User: What chemical problem does a binder face on the cold-shock DNA-binding domain protein from Paenibacillus?

Advisor: The site is mostly strand surface, where aromatic and aliphatic side chains lie among acidic and basic ones. A binder must cover the greasy parts while finding partners for the polar groups it takes away from water. Every structure here, and every gain, loss or lack of change, is computed rather than measured.

User: My binder is an antibody Fv, numbered sequentially along each chain. H: and L: mark its heavy and light chains, and unprefixed residues belong to the target.

Target: MEAETSSKRLTGTVRKFNDPKGYGFVDVDGTGERLFFHINESIEPGLGWLSYGERISFEIGEDAKGRNHAVKIKLIGGRK

Starting design: VH: QVQLQESGGGLVQPRGSLKLSCAASGFTFSDDDMNWVRQAPGKGLEWVARIRRFSRSYATYYADSVRDRFTISRDDSQSMLYLQMNNLKTEDTGIYYCVREVLLNSTDYWGQGTTLTVSS VL: DIQLTQSPSSLAVSAGEKVTMNCKSSQNPEGDYPADFYLAWYRQKPGQSPKLLIYWADDRYSGVPDRFTGSGSGTDFTLTISSVQAEDLAVYYCKQWGLYDTFGGGTKLEIK

The two are predicted to dock like this:
């Protein structure tokens, strides 16, 4: 019997972003926990950076070493 | 409140066997990977084993020093983590910590440990 | 497996002094992306379980005082304590994590 990864989308608020290196952390809504992300996991066309306090949606992905990060990242509501 | 309570430590002769338990509460146990970490008296920390969460089919991983002698297992319905230790050696002596690995960020919570002594 | 080498193995300093300790990895502990370092630092006070200080090489865990700073990249990582206090008497461990985890041998910090 195989277990499948949930495709649940989560939401959160960007807490940190290192623009030169392209990584950041999102506070995941409802959990009190933060999750690593790299901007290259964004599916928004042309999105190369995020700012503290921006709202994003994402899924949990797992890298080759078994660690979770945010993937399929989209802005909530876009930039105005 | 997250709680991890190890039990089952004791005095065992070389080549003996012992099973450690860890009772977990205060979080959704089935969502998290679980680990055992040990520390010999006056020595450093040594990771022993990991058992993955339900969504990863409970896959297991072992340090070379314990492979084929130790078996990590879990019972999600009772929120219990186990370590079956066979063919024990004097170098297995130490404090054994139950360690919860948080799903989202892999930060961890440690129990207080249970002591295993392997001596003739 | 990745091997972690910590140095020095021990040191003693006076309260208020700056301390730097090192962790060298036999392989780059990066994840899928640059700067995604799976390297953490722990403090173990006498008679206690280890406590996480630094995660992701340089991200201070919640509640950890500002005097603790992690840094480094590639294979060379440091933990700095900017002004050592009496409660910092402990052994400090670096760890890389993944499917298999590895701890360094530890650095014992004593306060004169």
């Amino acid at each position: 019997m195989e277990a499948e990864t949930s495709s649940k989308r989560l939401t959160g608020t960007v807490r940190k972003f290192n623009d030169p290196k392209g990584y950041g952390f999102v506070d995941v809504d409802g959990t009190g926990e933060r999750l690593f992300f790299h901007i290259n996991e964004s599916i928004e066309p042309g999105l190369g950076w995020l700012s503290y306090g921006e709202r994003i949606s994402f899924e949990i992905g797992e890298d080759a070493k078994g660690r979770n990060h945010a993937v399929k990242i989209k802005l909530i509501g876009g930039r105005k | 409140q997250v709680q991890l309570q190890e039990s089952g430590g004791g005095l065992v002769q070389p080549r003996g066997s012992l099973k450690l338990s860890c009772a977990a509460s205060g979080f959704t146990f089935s969502d998290d990977d679980m680990n055992w970490v040990r520390q010999a008296p006056g020595k450093g920390l040594e990771w022993v084993a990991r058992i993955r969460r339900f969504s990863r089919s409970y896959a297991t991983y072992y340090a070379d020093s314990v492979r084929d002698r130790f078996t990590i297992s879990r019972d999600d319905s009772q929120s219990m983590l186990y370590l079956q230790m066979n063919n024990l050696k004097t170098e297995d002596t130490g404090i054994y910590y139950c360690v919860r690995e948080v799903l989202l960020n892999s930060t961890d919570y440690w129990g207080q440990g249970t002591t295993l002594t392997v001596s003739s | 497996d990745i091997q972690l080498t910590q140095s020095p193995s021990s040191l003693a300093v006076s309260a208020g002094e700056k301390v730097t300790m090192n962790c060298k990895s036999s392989q780059n502990p990066e994840g899928d992306y640059p700067a995604d370092f799976y390297l953490a630092w722990y403090r173990q006070k006498p008679g206690q379980s280890p406590k996480l200080l630094i995660y992701w090489a340089d991200d201070r865990y919640s509640g950890v005082p500002d005097r603790f700073t992690g840094s480094g990249s590639g294979t060379d990582f440091t933990l700095t304590i900017s002004s050592v206090q009496a409660e910092d008497l402990a052994v400090y461990y670096c760890k890389q994590w993944g499917l298999y985890d590895t701890f360094g041998g530890g650095t014992k910090l004593e306060i004169k």

What does H:L103->Y/H:L104->T do in CDR-H3?

Advisor: Predicted affinity rises, making this candidate the best design so far. H:L103 offers only a backbone hydrogen bond to N68, which tyrosine keeps while also packing against I60. At H:104, leucine lies against V28, T31, E33 and I60, whereas the smaller threonine touches L10 and I60. The pair may fit this partly hydrophobic patch more comfortably, but neither change can be credited alone.

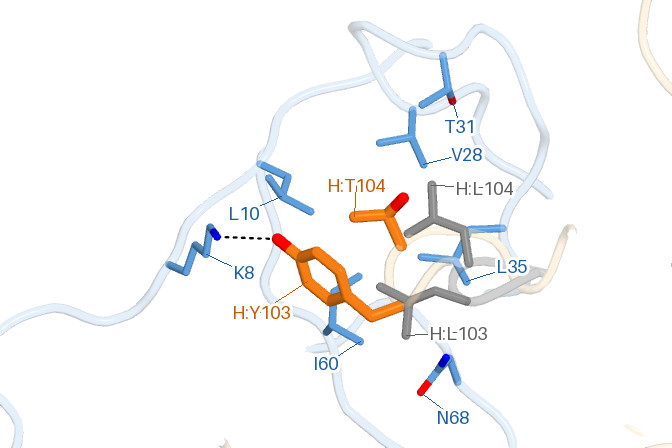
H:L103->Y/H:L104->T near L10, V28, T31, I60 and N68, with old side chains gray, new ones orange and target residues blue. These views use one predicted model apiece and draw its polar contacts as dashes; the text counts only contacts that most of the models share.

User: What about L:E30->D/L:Y61->W?

Advisor: The predicted effect is strongly negative. L:E30 in CDR-L1 only grazes K65, and L:Y61 in CDR-L2 rests against E33. With a shorter acid and a larger ring, the candidate has no reliable placement on the target. These modest contacts do not explain so large a loss.

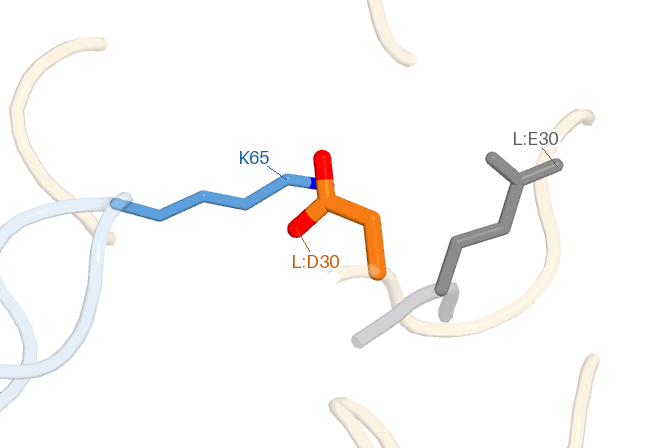
L:E30->D beside K65.

User: And L:Y33->V in CDR-L1?

Advisor: It scores far below the best design so far. The tyrosine spreads across F36, H38, N40, E41 and H69, a mixed aromatic and polar surface suited to a flat ring with a hydroxyl tip. Valine is probably too short to cover it, and no dependable pose emerges.

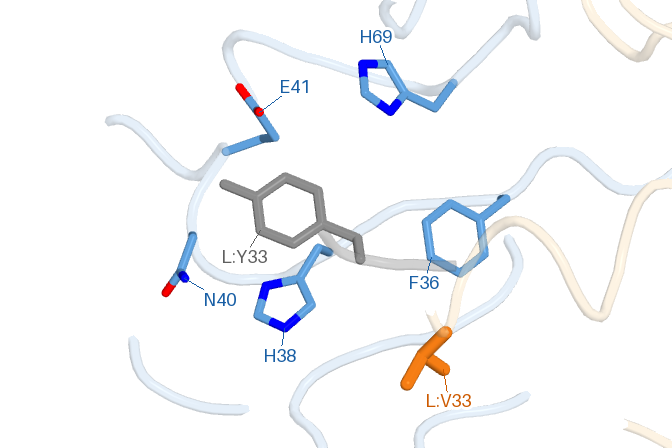
L:Y33->V, laid onto the earlier design's pose, near F36, H38, N40, E41 and H69.

User: How does H:R56->N/H:T104->Y fare?

Advisor: It is predicted to be highly damaging. H:R56 in CDR-H2 forms a salt bridge with E62, which neutral asparagine cannot make, and tyrosine adds bulk where threonine meets L10 and I60. Either could be responsible, and the modelled arrangement is too uncertain to tell.

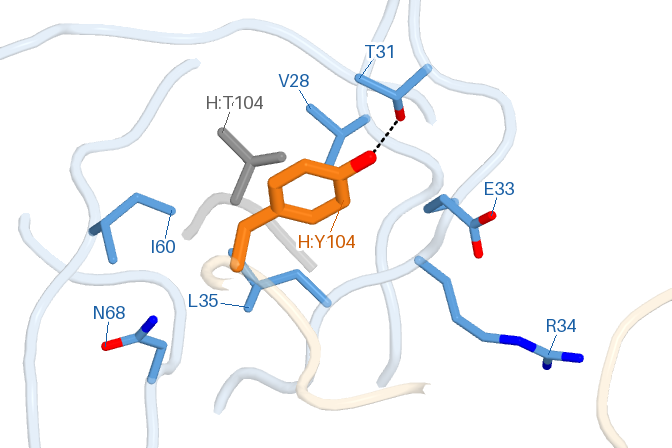
H:T104->Y near T31, E33, L35, I60 and N68.

User: What happens with L:Y33->K?

Advisor: Predicted affinity falls. Lysine could in principle pair with E41, but it finds no stable contact, and the packing from F36 to H69 is gone. A flexible, charged chain seems a poor substitute for a ring here.

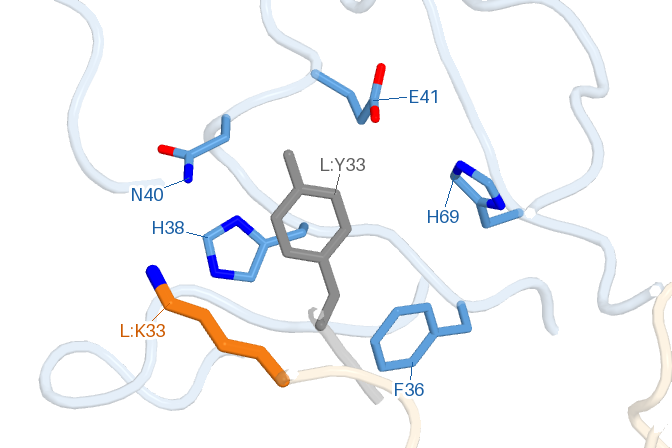
L:Y33->K near F36, H38, N40, E41 and H69.

User: How about H:R56->K/H:N105->G?

Advisor: This candidate scores above the best design so far and replaces it. Lysine preserves the salt bridge and packing with E62. In CDR-H3, H:N105 hydrogen bonds to T31 and touches E33, while glycine instead bonds to N68 through the backbone. H:S106 also gains a backbone hydrogen bond to E33, although L:Y55 loses hold of that residue. Glycine may let the loop settle differently, but its share cannot be separated from lysine's.

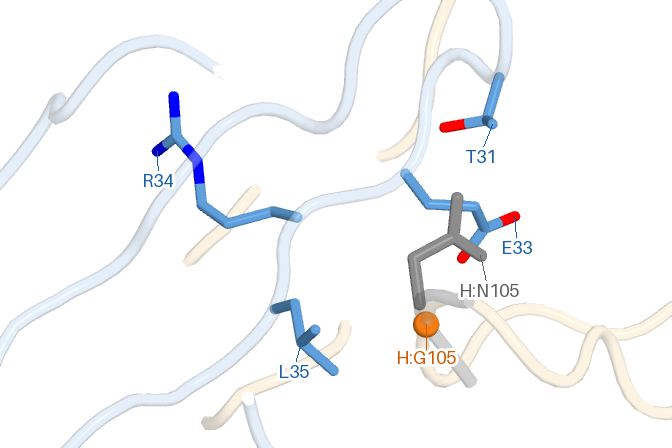
H:N105->G near T31, E33, R34 and L35.

User: What does L:D36->E do in CDR-L1?

Advisor: The predicted effect is positive, and the change carries forward. At this stage the aspartate has no consistent partner. Glutamate packs against F36 and H69 and hydrogen bonds to H69, so its extra methylene appears to supply the reach. Elsewhere, H:T104 gains a hydrogen bond to E33, and H:R53 trades its bond to N68 for a salt bridge with E62.

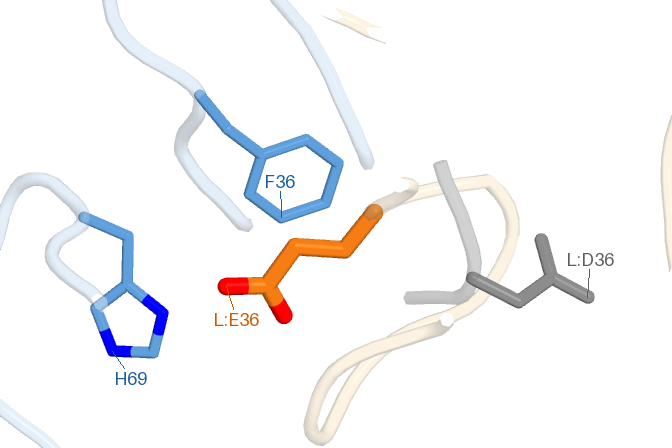
L:D36->E near F36 and H69, with the old binder laid onto the new pose.

User: And L:Y33->A/L:W97->F?

Advisor: Predicted affinity falls sharply, and the binder's position becomes uncertain. Alanine removes the ring covering F36, H38 and H69, along with the hydrogen bond tyrosine now makes to E41. L:W97 in CDR-L3 only brushes R67, so the tyrosine is the likelier cause, though the changes are not separated.

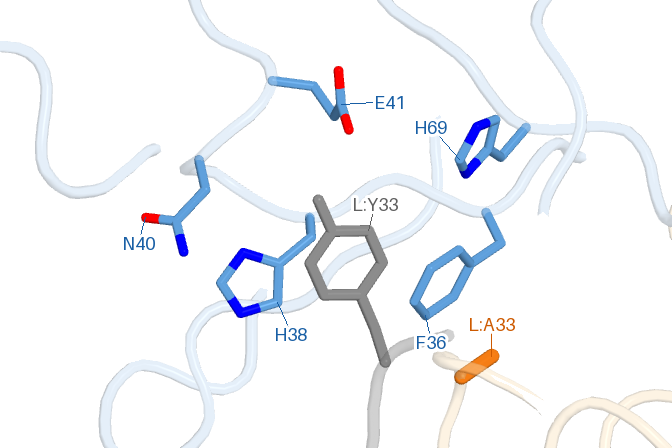
L:Y33->A near F36, H38, N40, E41 and H69.

User: What comes of L:E36->Q?

Advisor: It is predicted to be very damaging. Glutamine still touches F36 but loses the packing and hydrogen bond with H69, and H:T104 loses its bonds to E33 and N68. Since the amide is about the size of the acid, the charge may matter as well as the reach.

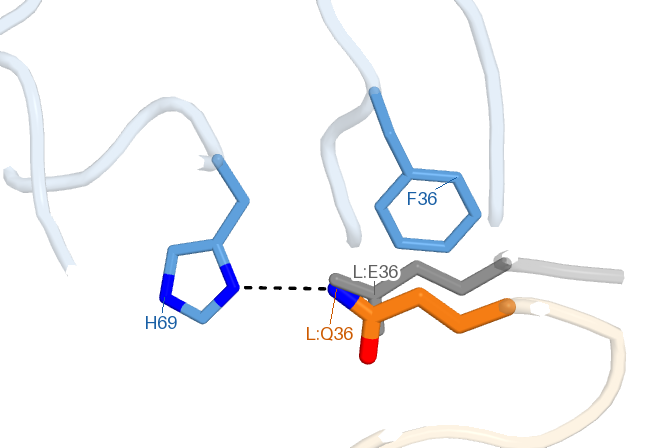
L:E36->Q near F36 and H69.

User: And the combination H:S55->V/L:E36->Q?

Advisor: It scores far below the best design so far. H:S55 in CDR-H2 is only just in contact with E4, and valine makes no lasting contact. Glutamine does hydrogen bond to H69 here, yet both it and L:Y33 stop packing against that histidine. The hydrogen bond alone therefore seems insufficient, although valine may add a cost of its own.

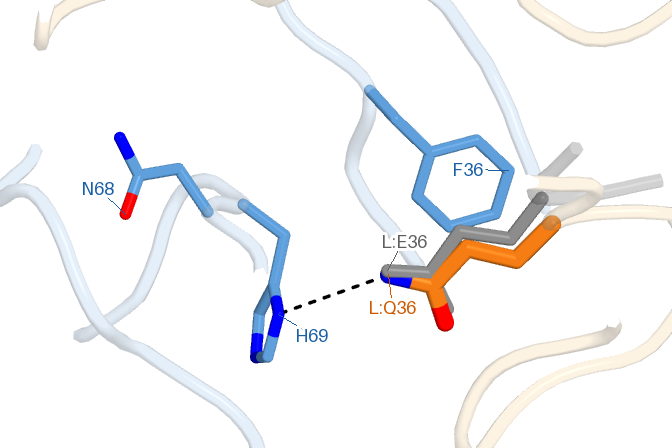
L:E36->Q near F36, N68 and H69.

User: What about H:T107->N in CDR-H3?

Advisor: The predicted effect is negative. Both residues pack against E33, but threonine's side-chain hydrogen bond gives way to one involving the backbone. A short hydroxyl may suit this carboxylate better than an amide, though the contacts differ little.

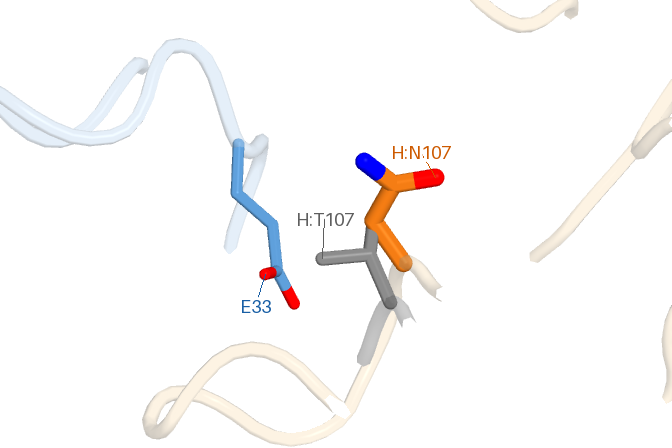
H:T107->N beside E33.

User: How does H:T104->L/L:Y33->P do?

Advisor: Predicted affinity falls steeply, and the binder shifts on the target. Leucine packs against T31, E33 and I60 but lacks threonine's hydrogen bonds to E33 and N68. Proline abandons the tyrosine's whole patch and only skims D63. Its neighbor L:F37 picks up Y23 and F25, apparently without compensating. Either change could contribute to the loss.

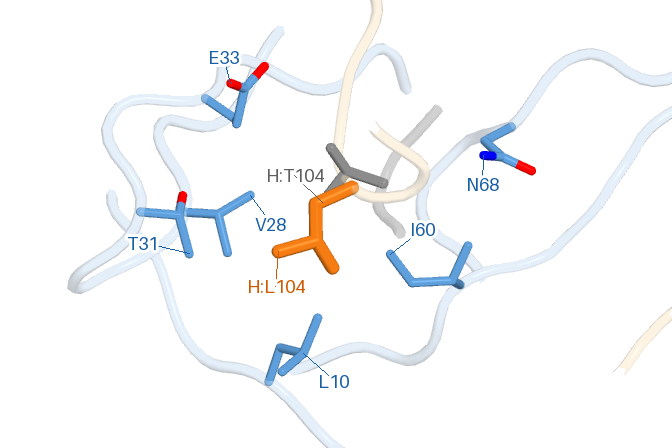
H:T104->L near V28, T31, E33, I60 and N68.

User: What does L:Y38->F do in CDR-L1?

Advisor: The predicted effect is large and negative. Phenylalanine still lies against R67, but it has no hydroxyl to hydrogen bond to the backbone of N68. H:T104 also loses its bonds to E33 and N68, suggesting that this one hydroxyl helps hold both chains in position.

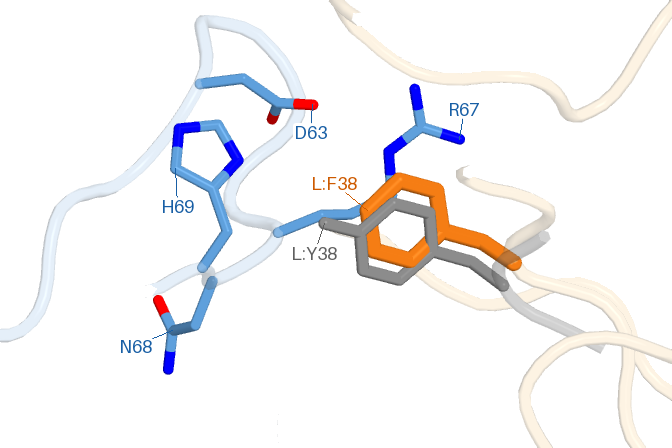
L:Y38->F near D63, R67, N68 and H69.

User: And L:W56->F in CDR-L2?

Advisor: It is predicted to be severely damaging. Tryptophan covers F25, R34, L35 and F36 and hydrogen bonds to the backbone of R34. Phenylalanine retains only the packing on F25 and F36, and H:T107 lets go of E33. The indole probably matters for both its breadth and its NH donor.

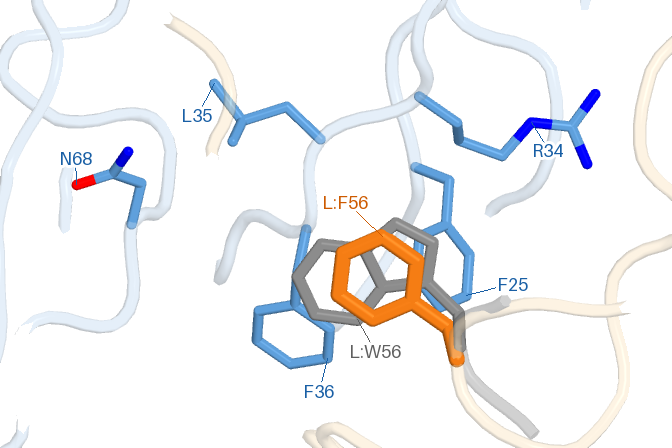
L:W56->F near F25, R34, L35 and F36.

User: What is the result of H:Y103->R/L:L99->F?

Advisor: The pair is predicted to be advantageous and becomes the best design so far. H:Y103 is by now packing against L10, whereas arginine lies against I60, presumably using its aliphatic stem. In CDR-L3, phenylalanine keeps leucine's packing on K65 and G66 and the backbone hydrogen bond with K65, while extending to E62 and A64. H:T104 gains packing on E33 and L35, though H:R53 loses its bridge to E62 and H:T107 its bond to E33. Broader coverage may explain the gain, but neither change is seen alone.

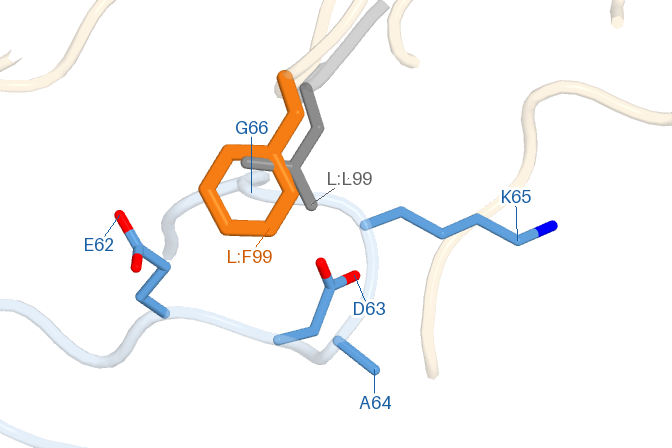
L:L99->F near E62, D63, A64, K65 and G66.

User: How about L:D32->Y/L:Y33->H?

Advisor: Predicted affinity falls a long way. L:D32 touches H69 and sits near the like charge of D63. Tyrosine removes that possible repulsion but finds no regular partner. Histidine keeps F36 and H69 and adds a backbone hydrogen bond to R67, yet misses H38, N40 and E41. Its smaller ring may be the problem, although losing the aspartate could also count.

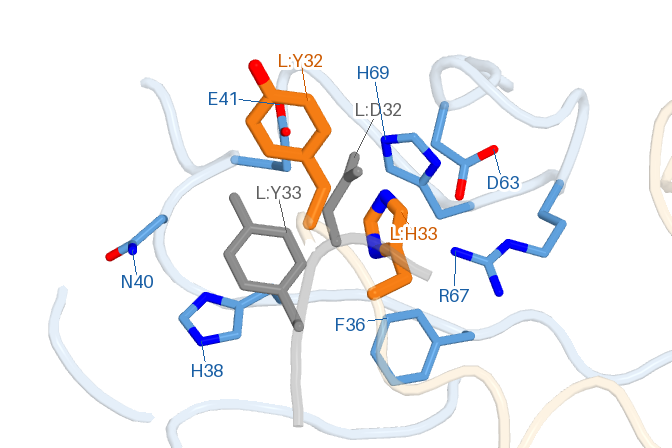
L:D32->Y/L:Y33->H near F36, H38, N40, E41, D63, R67 and H69.

User: And H:V102->Y/H:S106->E in CDR-H3?

Advisor: This candidate scores below the best design so far. Tyrosine adds T31 to valine's contact with E33. However, glutamate gives up serine's hydrogen bonds to E33 and the backbone of R34 and makes no firm contact, while H:T104 loses its backbone bonds to E33 and N68. Placing an acid near E33 is a plausible cause, though the tyrosine cannot be excluded.

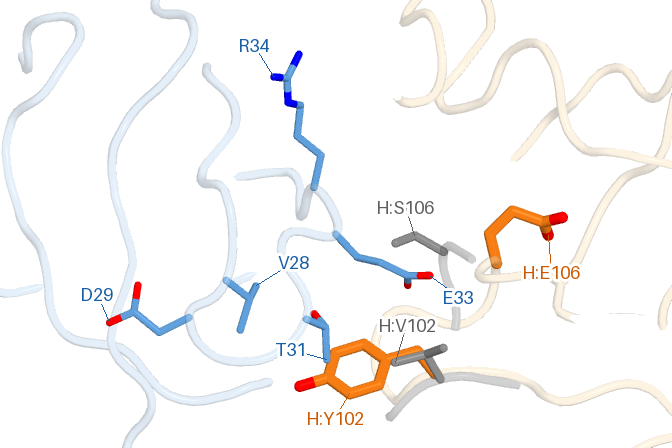
H:V102->Y/H:S106->E near T31, E33 and R34.

User: Which design comes out best overall?

Advisor: The one carrying H:R56->K/H:L103->R/H:L104->T/H:N105->G/L:D36->E/L:L99->F. Its predicted affinity is far above that of the start, and its interface is modelled with confidence.

Final design: VH: QVQLQESGGGLVQPRGSLKLSCAASGFTFSDDDMNWVRQAPGKGLEWVARIRRFSKSYATYYADSVRDRFTISRDDSQSMLYLQMNNLKTEDTGIYYCVREVRTGSTDYWGQGTTLTVSS VL: DIQLTQSPSSLAVSAGEKVTMNCKSSQNPEGDYPAEFYLAWYRQKPGQSPKLLIYWADDRYSGVPDRFTGSGSGTDFTLTISSVQAEDLAVYYCKQWGFYDTFGGGTKLEIK

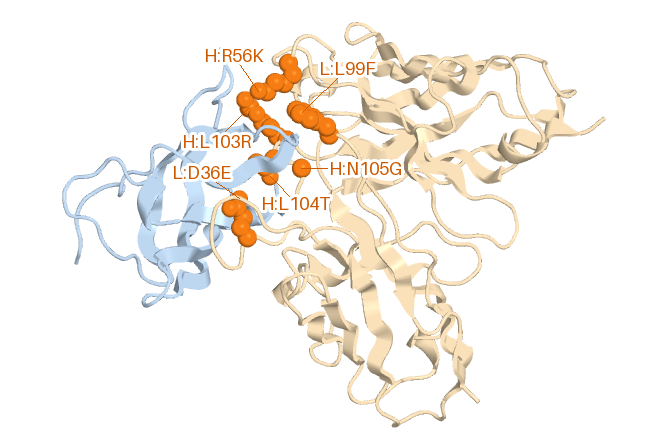
The whole final complex, with the target pale blue, the binder pale orange and side chains that differ from the start as orange spheres.

User: So what does this target want from a binder?

Advisor: The predictions favor light-chain aromatics that both pack and hydrogen bond: L:Y33 across F36, H38, E41 and H69, L:Y38 at R67 and the N68 backbone, and L:W56 over F25, F36 and the R34 backbone. They also favor glutamate at L:36, which reaches H69 and outperforms both the shorter acid and the neutral amide. These positions have the clearest support, because each is changed on its own.

In CDR-H3, the preference is for small residues around E33, with H:T104, H:G105, H:S106 and H:T107 offering hydroxyls and backbone groups, beside H:R103 against I60. Positive side chains at H:52 and H:56 meet E62, L:D59 pairs with K16 and R34, and L:F99 covers the turn around K65. Most of this rests on paired changes or modelled contacts alone, so it is less certain.

The predictions argue against replacing L:Y33, removing the hydrogen-bonding groups of L:Y38 or L:W56, and neutralizing L:E36. More tentatively, they also disfavor bulk at H:104 and an acid at H:106, next to E33.